Researcher: A phenylalanine on a strand of the target, a BrnT family toxin from Coriobacteriia, meets all three CDR loops of our starting nanobody.

The target is: MRILWDKDKARVNEEKRGVTFEEAAEVLAGSCIAFASNANGEKRFRAVARIRGEYLTVIYADRHGTRRIISARHSSPKERQMYERYNDQRA

The nanobody, numbered sequentially rather than by an antibody scheme, is: EVQLVESGGGLVQPGGSLTLSCAASGFTFSDVPMAWYRQAPGKKRELVAYILSASNIEYMKSVKGRFTISRDNAKNSVYLQMNSLRAEDTAVYYCAAIDFDRAKFYWGQGTLVTVSS

Modeller: Every structure and binding outcome here is a computational prediction, and none comes from an assay.

Researcher: Categorise the nanobody mutant D31Y, Y50G, F105D by affinity. D31 touches target A36 and forms a salt bridge with K43; Y50 touches target I33 and hydrogen-bonds to A34's backbone; F105 rests on target M82, R85 and Y86.

Modeller: Strongly affinity-reducing, by prediction. No reliable arrangement emerges. Losing two aromatic contacts is a plausible cause, but no swap can be singled out.

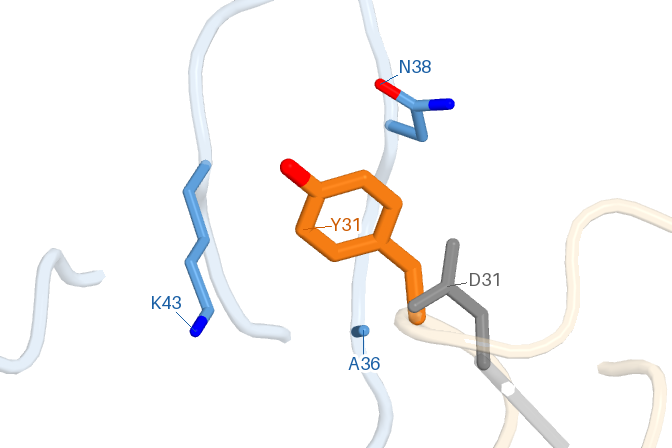
D31Y, with the old side chain gray, the new orange, and target A36, N38 and K43 blue. Each close-up shows one of several predicted models, with close polar atoms joined by dashes; a bond that most other predictions lack is treated as absent in the text.

Researcher: Do P33I, S55D and F100Y together hurt or help? P33 touches target F35, S55 hydrogen-bonds with target D62 and R67, and F100 nestles among target I33, F35, V48, E79 and M82.

Modeller: They are predicted to hurt badly. The complex is too uncertain to show which swap is responsible.

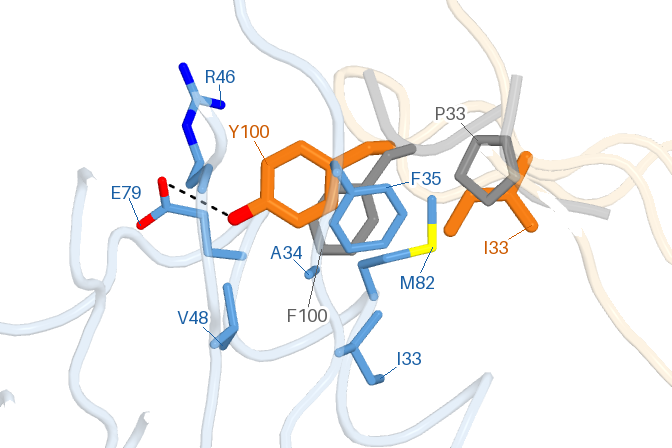
F100Y and P33I, with target residues including I33, F35, V48 and M82.

Researcher: Predict how N56Q, in CDR2, affects complex formation. N56 hydrogen-bonds to target Y60.

Modeller: It should leave complex formation about unaffected. The longer amide reaches target F45 and keeps the Y60 bond, probably why little changes. The starting sequence remains the working design.

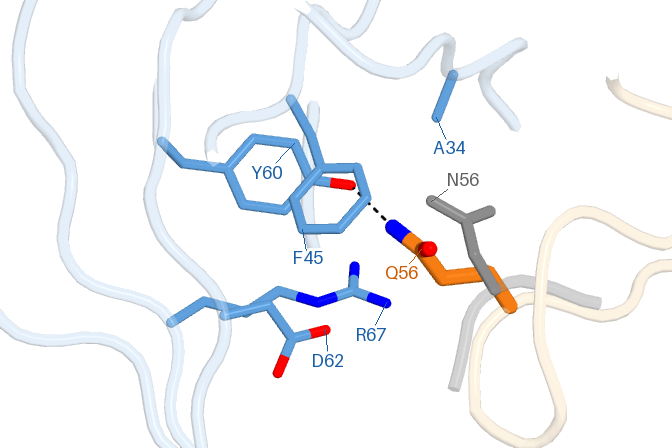
N56Q, with target A34, F45, Y60, D62 and R67.

Researcher: Which way does binding move with E58D? E58, in CDR2, grazes target G30, C32 and Y86.

Modeller: No real shift is predicted, so we keep E58. Aspartate skims target S31 and Y86, suggesting that neither acid contributes much here.

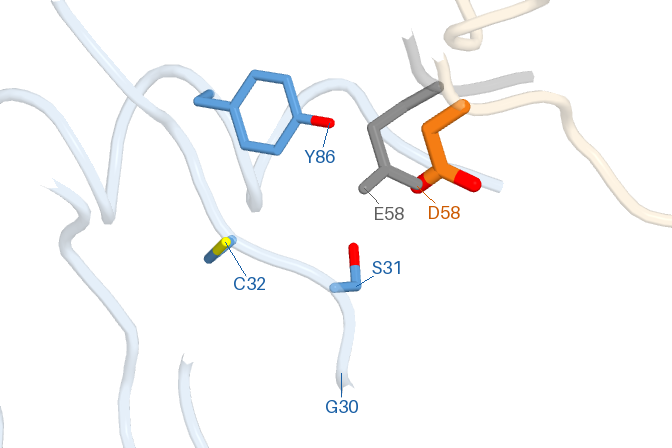
E58D, with target G30, S31, C32 and Y86.

Researcher: How would you class Y50R? It replaces the CDR2 tyrosine lying against target I33 and bonded to A34's backbone.

Modeller: As affinity-reducing in the predictions. The nanobody has no dependable placement. Flexible, charged arginine is probably a poor substitute for a ring against hydrophobic I33.

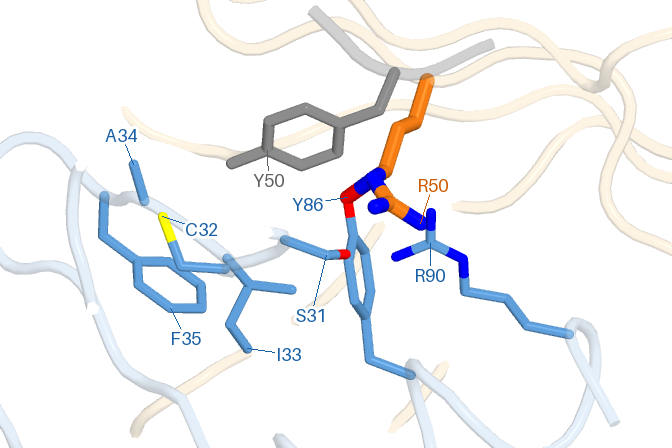
Y50R, with target residues including I33, A34 and Y86.

Researcher: Does combining D31Y, L52F and N56Q help or hurt? D31 meets target A36 and K43, L52 lies on target A34, F35 and F45, and N56 bonds to target Y60.

Modeller: It helps predicted binding greatly and becomes the working design. Y31 lies along target A36, S37, N38 and K43, pairing backbones with A36 and hydrogen-bonding to N38. F52 keeps leucine's partners and adds target A36. Q56 retains the Y60 bond and touches target R67.

Elsewhere, nanobody S55 loses target D62 and bonds to R67 through its side chain instead of its backbone, while nanobody A103 trades a bond to target R85 for contact with K78. The new rings probably cover the target's strands better, though the credit cannot be divided.

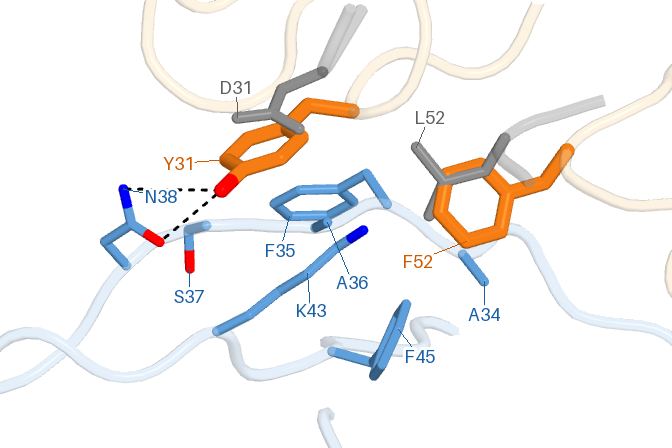
D31Y and L52F, with target A34 through N38, K43 and F45.

Researcher: What does F52A do to complex formation? F52, in CDR2, covers target A34, F35, A36 and F45.

Modeller: Formation is predicted to be strongly disfavoured, with no trustworthy binding geometry. A methyl group presumably cannot cover this hydrophobic patch as leucine or phenylalanine does.

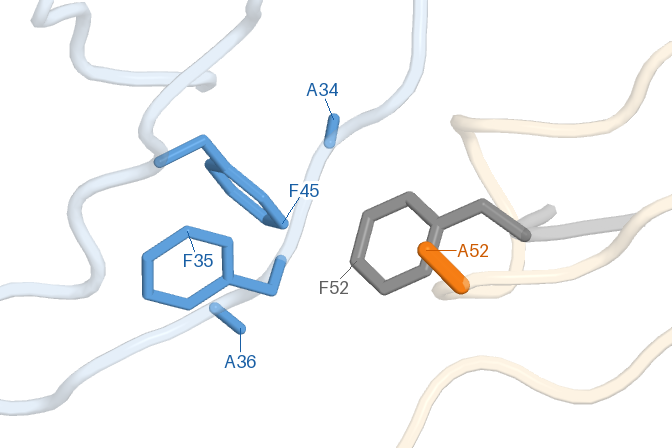
F52A, with target A34, F35, A36 and F45.

Researcher: Give the direction of binding for P33L, F52I and S55W. P33 touches target I33 and F35, F52 covers that hydrophobic patch, and S55 bonds to target R67.

Modeller: Steeply downward, as modelled. The contacts are unresolved; the reshaped side chains may fit the strands poorly, but their effects are entangled.

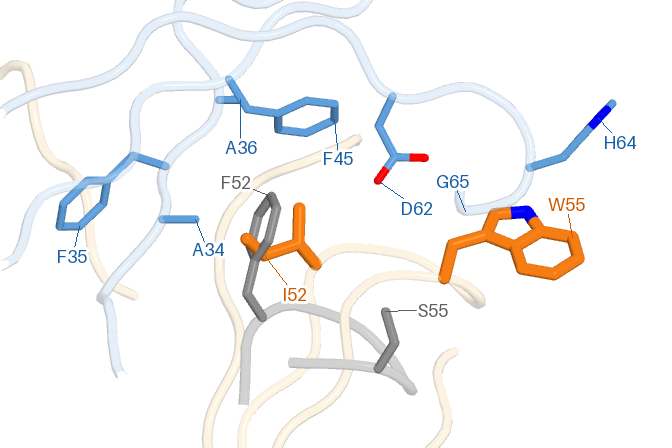
F52I and S55W, with target residues including F35, F45 and D62.

Researcher: Categorise Y31W. In CDR1, Y31 lies along target A36 through N38 and K43, bonding to A36 and N38.

Modeller: Roughly affinity-neutral by prediction, so tyrosine stays. Tryptophan preserves the packing and backbone pairing but loses the N38 bond, and nanobody A103 leaves target K78. A broad ring seems to matter more than the hydroxyl.

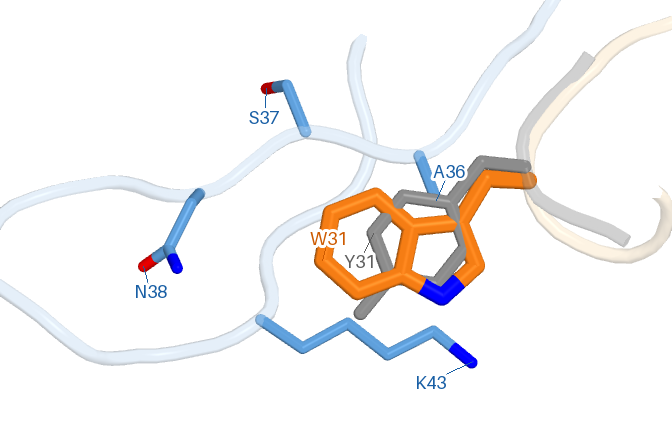
Y31W, with target A36, S37, N38 and K43.

Researcher: Do Y31L, E58S and F100Y hurt or help? Y31 covers that same strand, E58 now touches target S31, and F100 sits between the target's strands and helix.

Modeller: They hurt computed binding severely. No credible complex is available to separate the three effects.

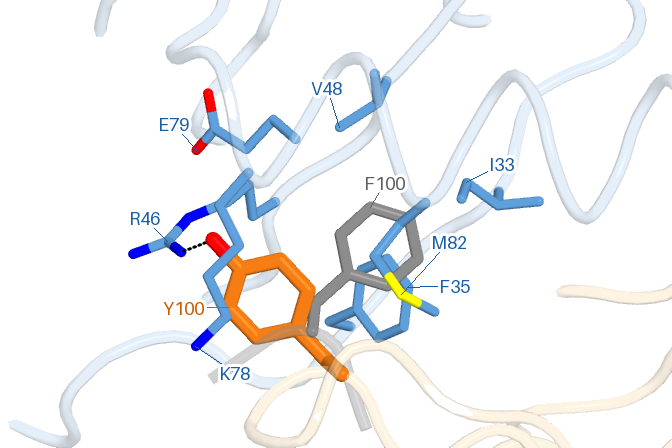
F100Y, with target residues including I33, F35, E79 and M82.

Researcher: Predict complex formation for Y31S, which replaces the ring along target A36 through N38 and K43.

Modeller: It is expected to be heavily disfavoured. Serine only brushes target A36, both hydrogen bonds vanish, and nanobody F100 loses target E79. Since tryptophan is tolerated, a large ring probably holds this loop against the strand.

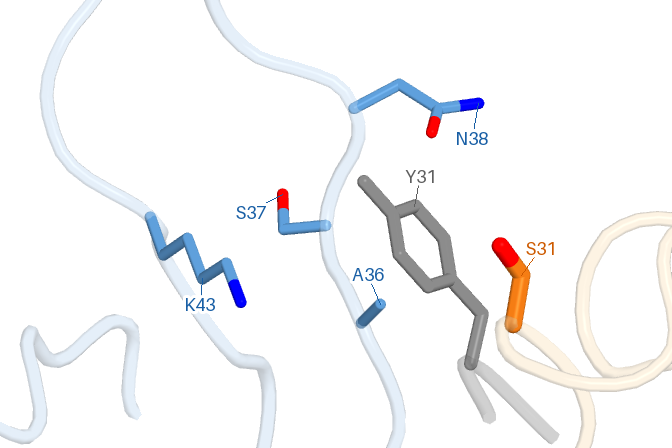
Y31S, with target A36, S37, N38 and K43.

Researcher: Which direction does F100Y take alone? F100, in CDR3, contacts target I33, F35, V48, E79 and M82.

Modeller: Downward: predicted binding deteriorates sharply, and the nanobody cannot be placed reliably. This largely hydrophobic pocket likely lacks room or a partner for the hydroxyl. That could also account for the earlier mutants carrying F100Y.

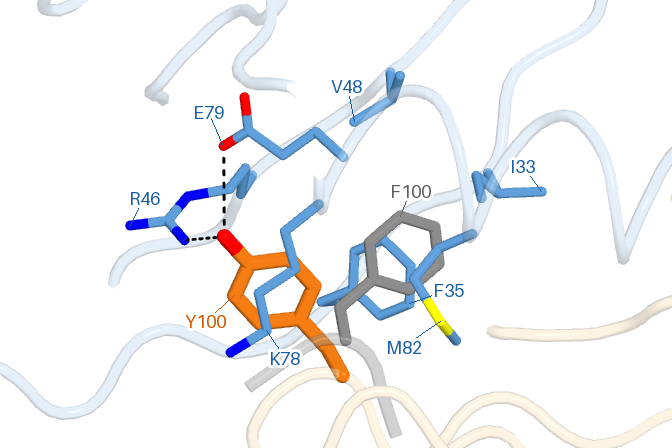
F100Y, with target residues including F35, V48, E79 and M82.

Researcher: What category fits K104R? This CDR3 lysine makes only glancing contact with target M82.

Modeller: About affinity-neutral, as computed, so lysine stays. Arginine just reaches target M82 and R85, apparently too peripheral to matter.

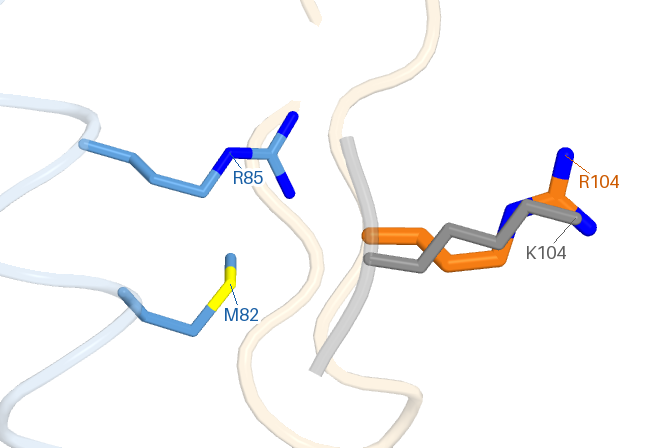
K104R, with target M82 and R85.

Researcher: Say whether Y31D, F52A and Q56F help or hurt. Y31 and F52 cover the target's strands around A36, while Q56 meets target Y60 and R67.

Modeller: They are expected to hurt greatly, leaving no convincing interface. F52A is very damaging alone, so this says little about Q56F.

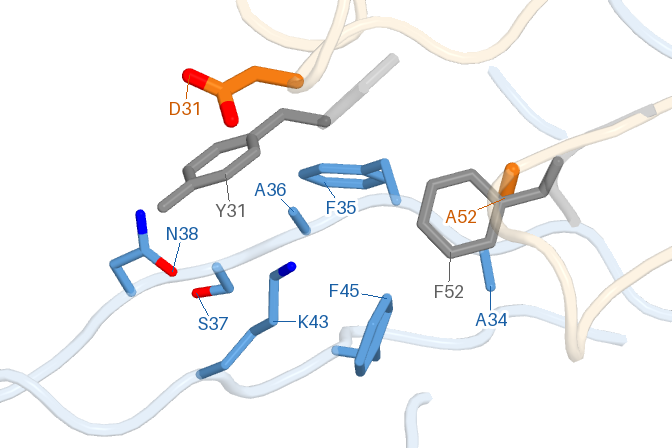
Y31D and F52A, with target A34 through N38, K43 and F45.

Researcher: How does complex formation respond to F52W, E58T and F100Y? F52 covers the patch around target F35, E58 touches target S31, and F100 fills the pocket beside target V48.

Modeller: It is predicted to be strongly disfavoured, and the geometry is uncertain. F100Y could suffice to explain that, leaving the other swaps unjudged.

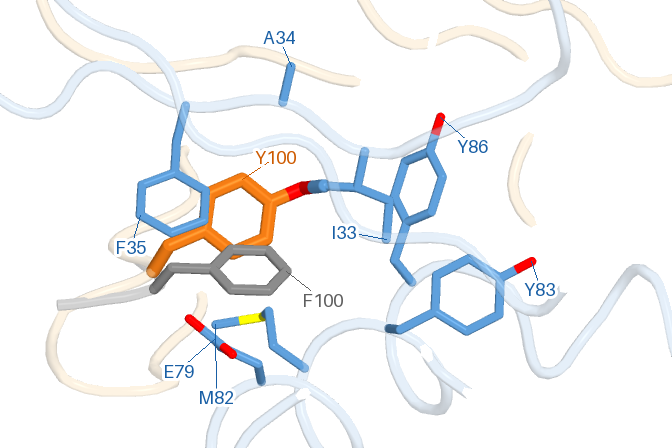
F100Y, with target residues including I33, F35, M82 and Y86.

Researcher: Indicate the direction for F105S. F105, in CDR3, leans on the target's helix at M82, R85 and Y86.

Modeller: Modelled binding falls a long way, with no clear docking arrangement. Small, polar serine presumably cannot replace the ring's broad contact with the helix.

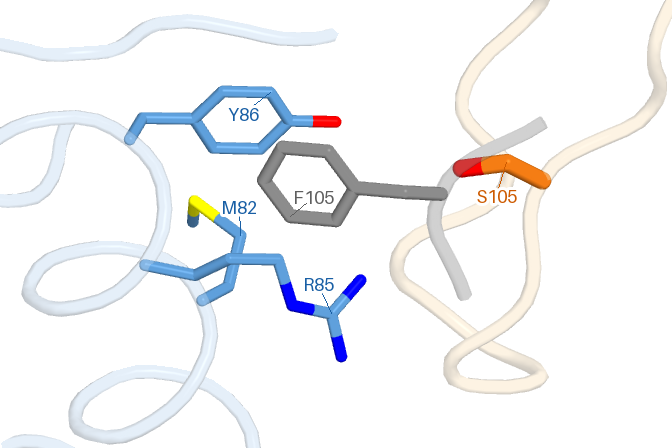
F105S, with target M82, R85 and Y86.

Researcher: Categorise D99R. D99, also in CDR3, scarcely reaches target M82.

Modeller: Affinity-enhancing by prediction, and it joins the working design. Arginine also only grazes M82, while nanobody P33 gains target A34 and nanobody A103 loses target M82. These contacts do not explain the improvement.

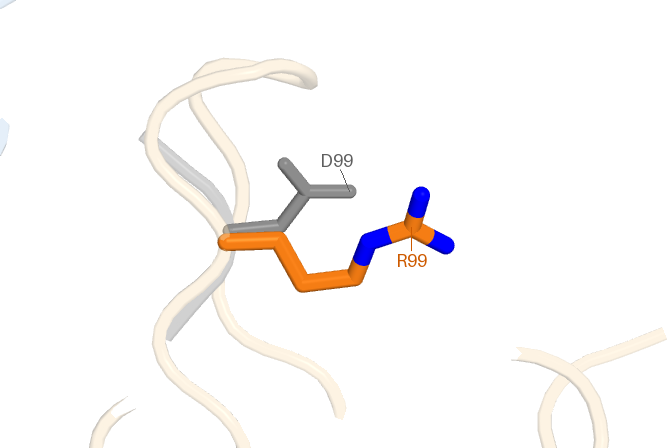
D99R, with no target residue near enough to draw.

Researcher: Which design is best overall?

Modeller: The one carrying D31Y, L52F, N56Q and D99R. Its interface is confidently modelled, and it is predicted to bind far better than the start.

Its sequence is: EVQLVESGGGLVQPGGSLTLSCAASGFTFSYVPMAWYRQAPGKKRELVAYIFSASQIEYMKSVKGRFTISRDNAKNSVYLQMNSLRAEDTAVYYCAAIRFDRAKFYWGQGTLVTVSS

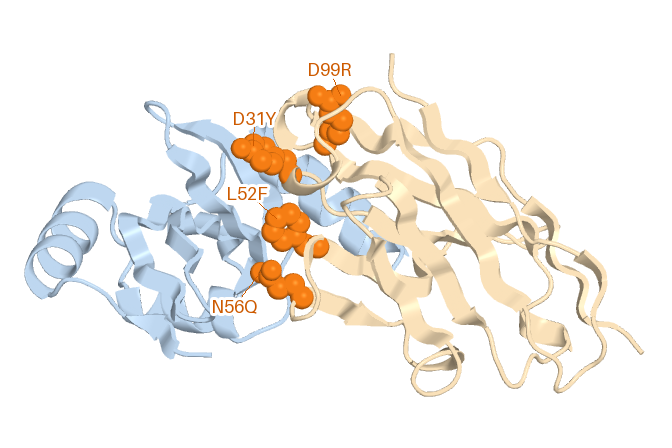
The whole final complex, with the target pale blue, the nanobody pale orange and the changed side chains as orange spheres.

Researcher: What does this target want from a binder?

Modeller: The predictions favour aromatic cover across its strands and helix. On the nanobody, that means tyrosine or tryptophan at 31 along target A36 through N38, phenylalanine at 52 over target F35 and F45, and tyrosine at 50 against target I33. They also favour phenylalanine at 100 in the hydrophobic pocket, and at 105 against target M82, R85 and Y86.

Around this core, nanobody S55, Q56 and E58 hydrogen-bond to target R67, Y60 and S31 respectively, and conservative swaps at 56, 58 and 104 change little. Arginine is favoured over aspartate at 99, for unclear reasons. The predictions argue against small side chains at 31, 52 or 105, arginine at 50, and even an added hydroxyl at 100.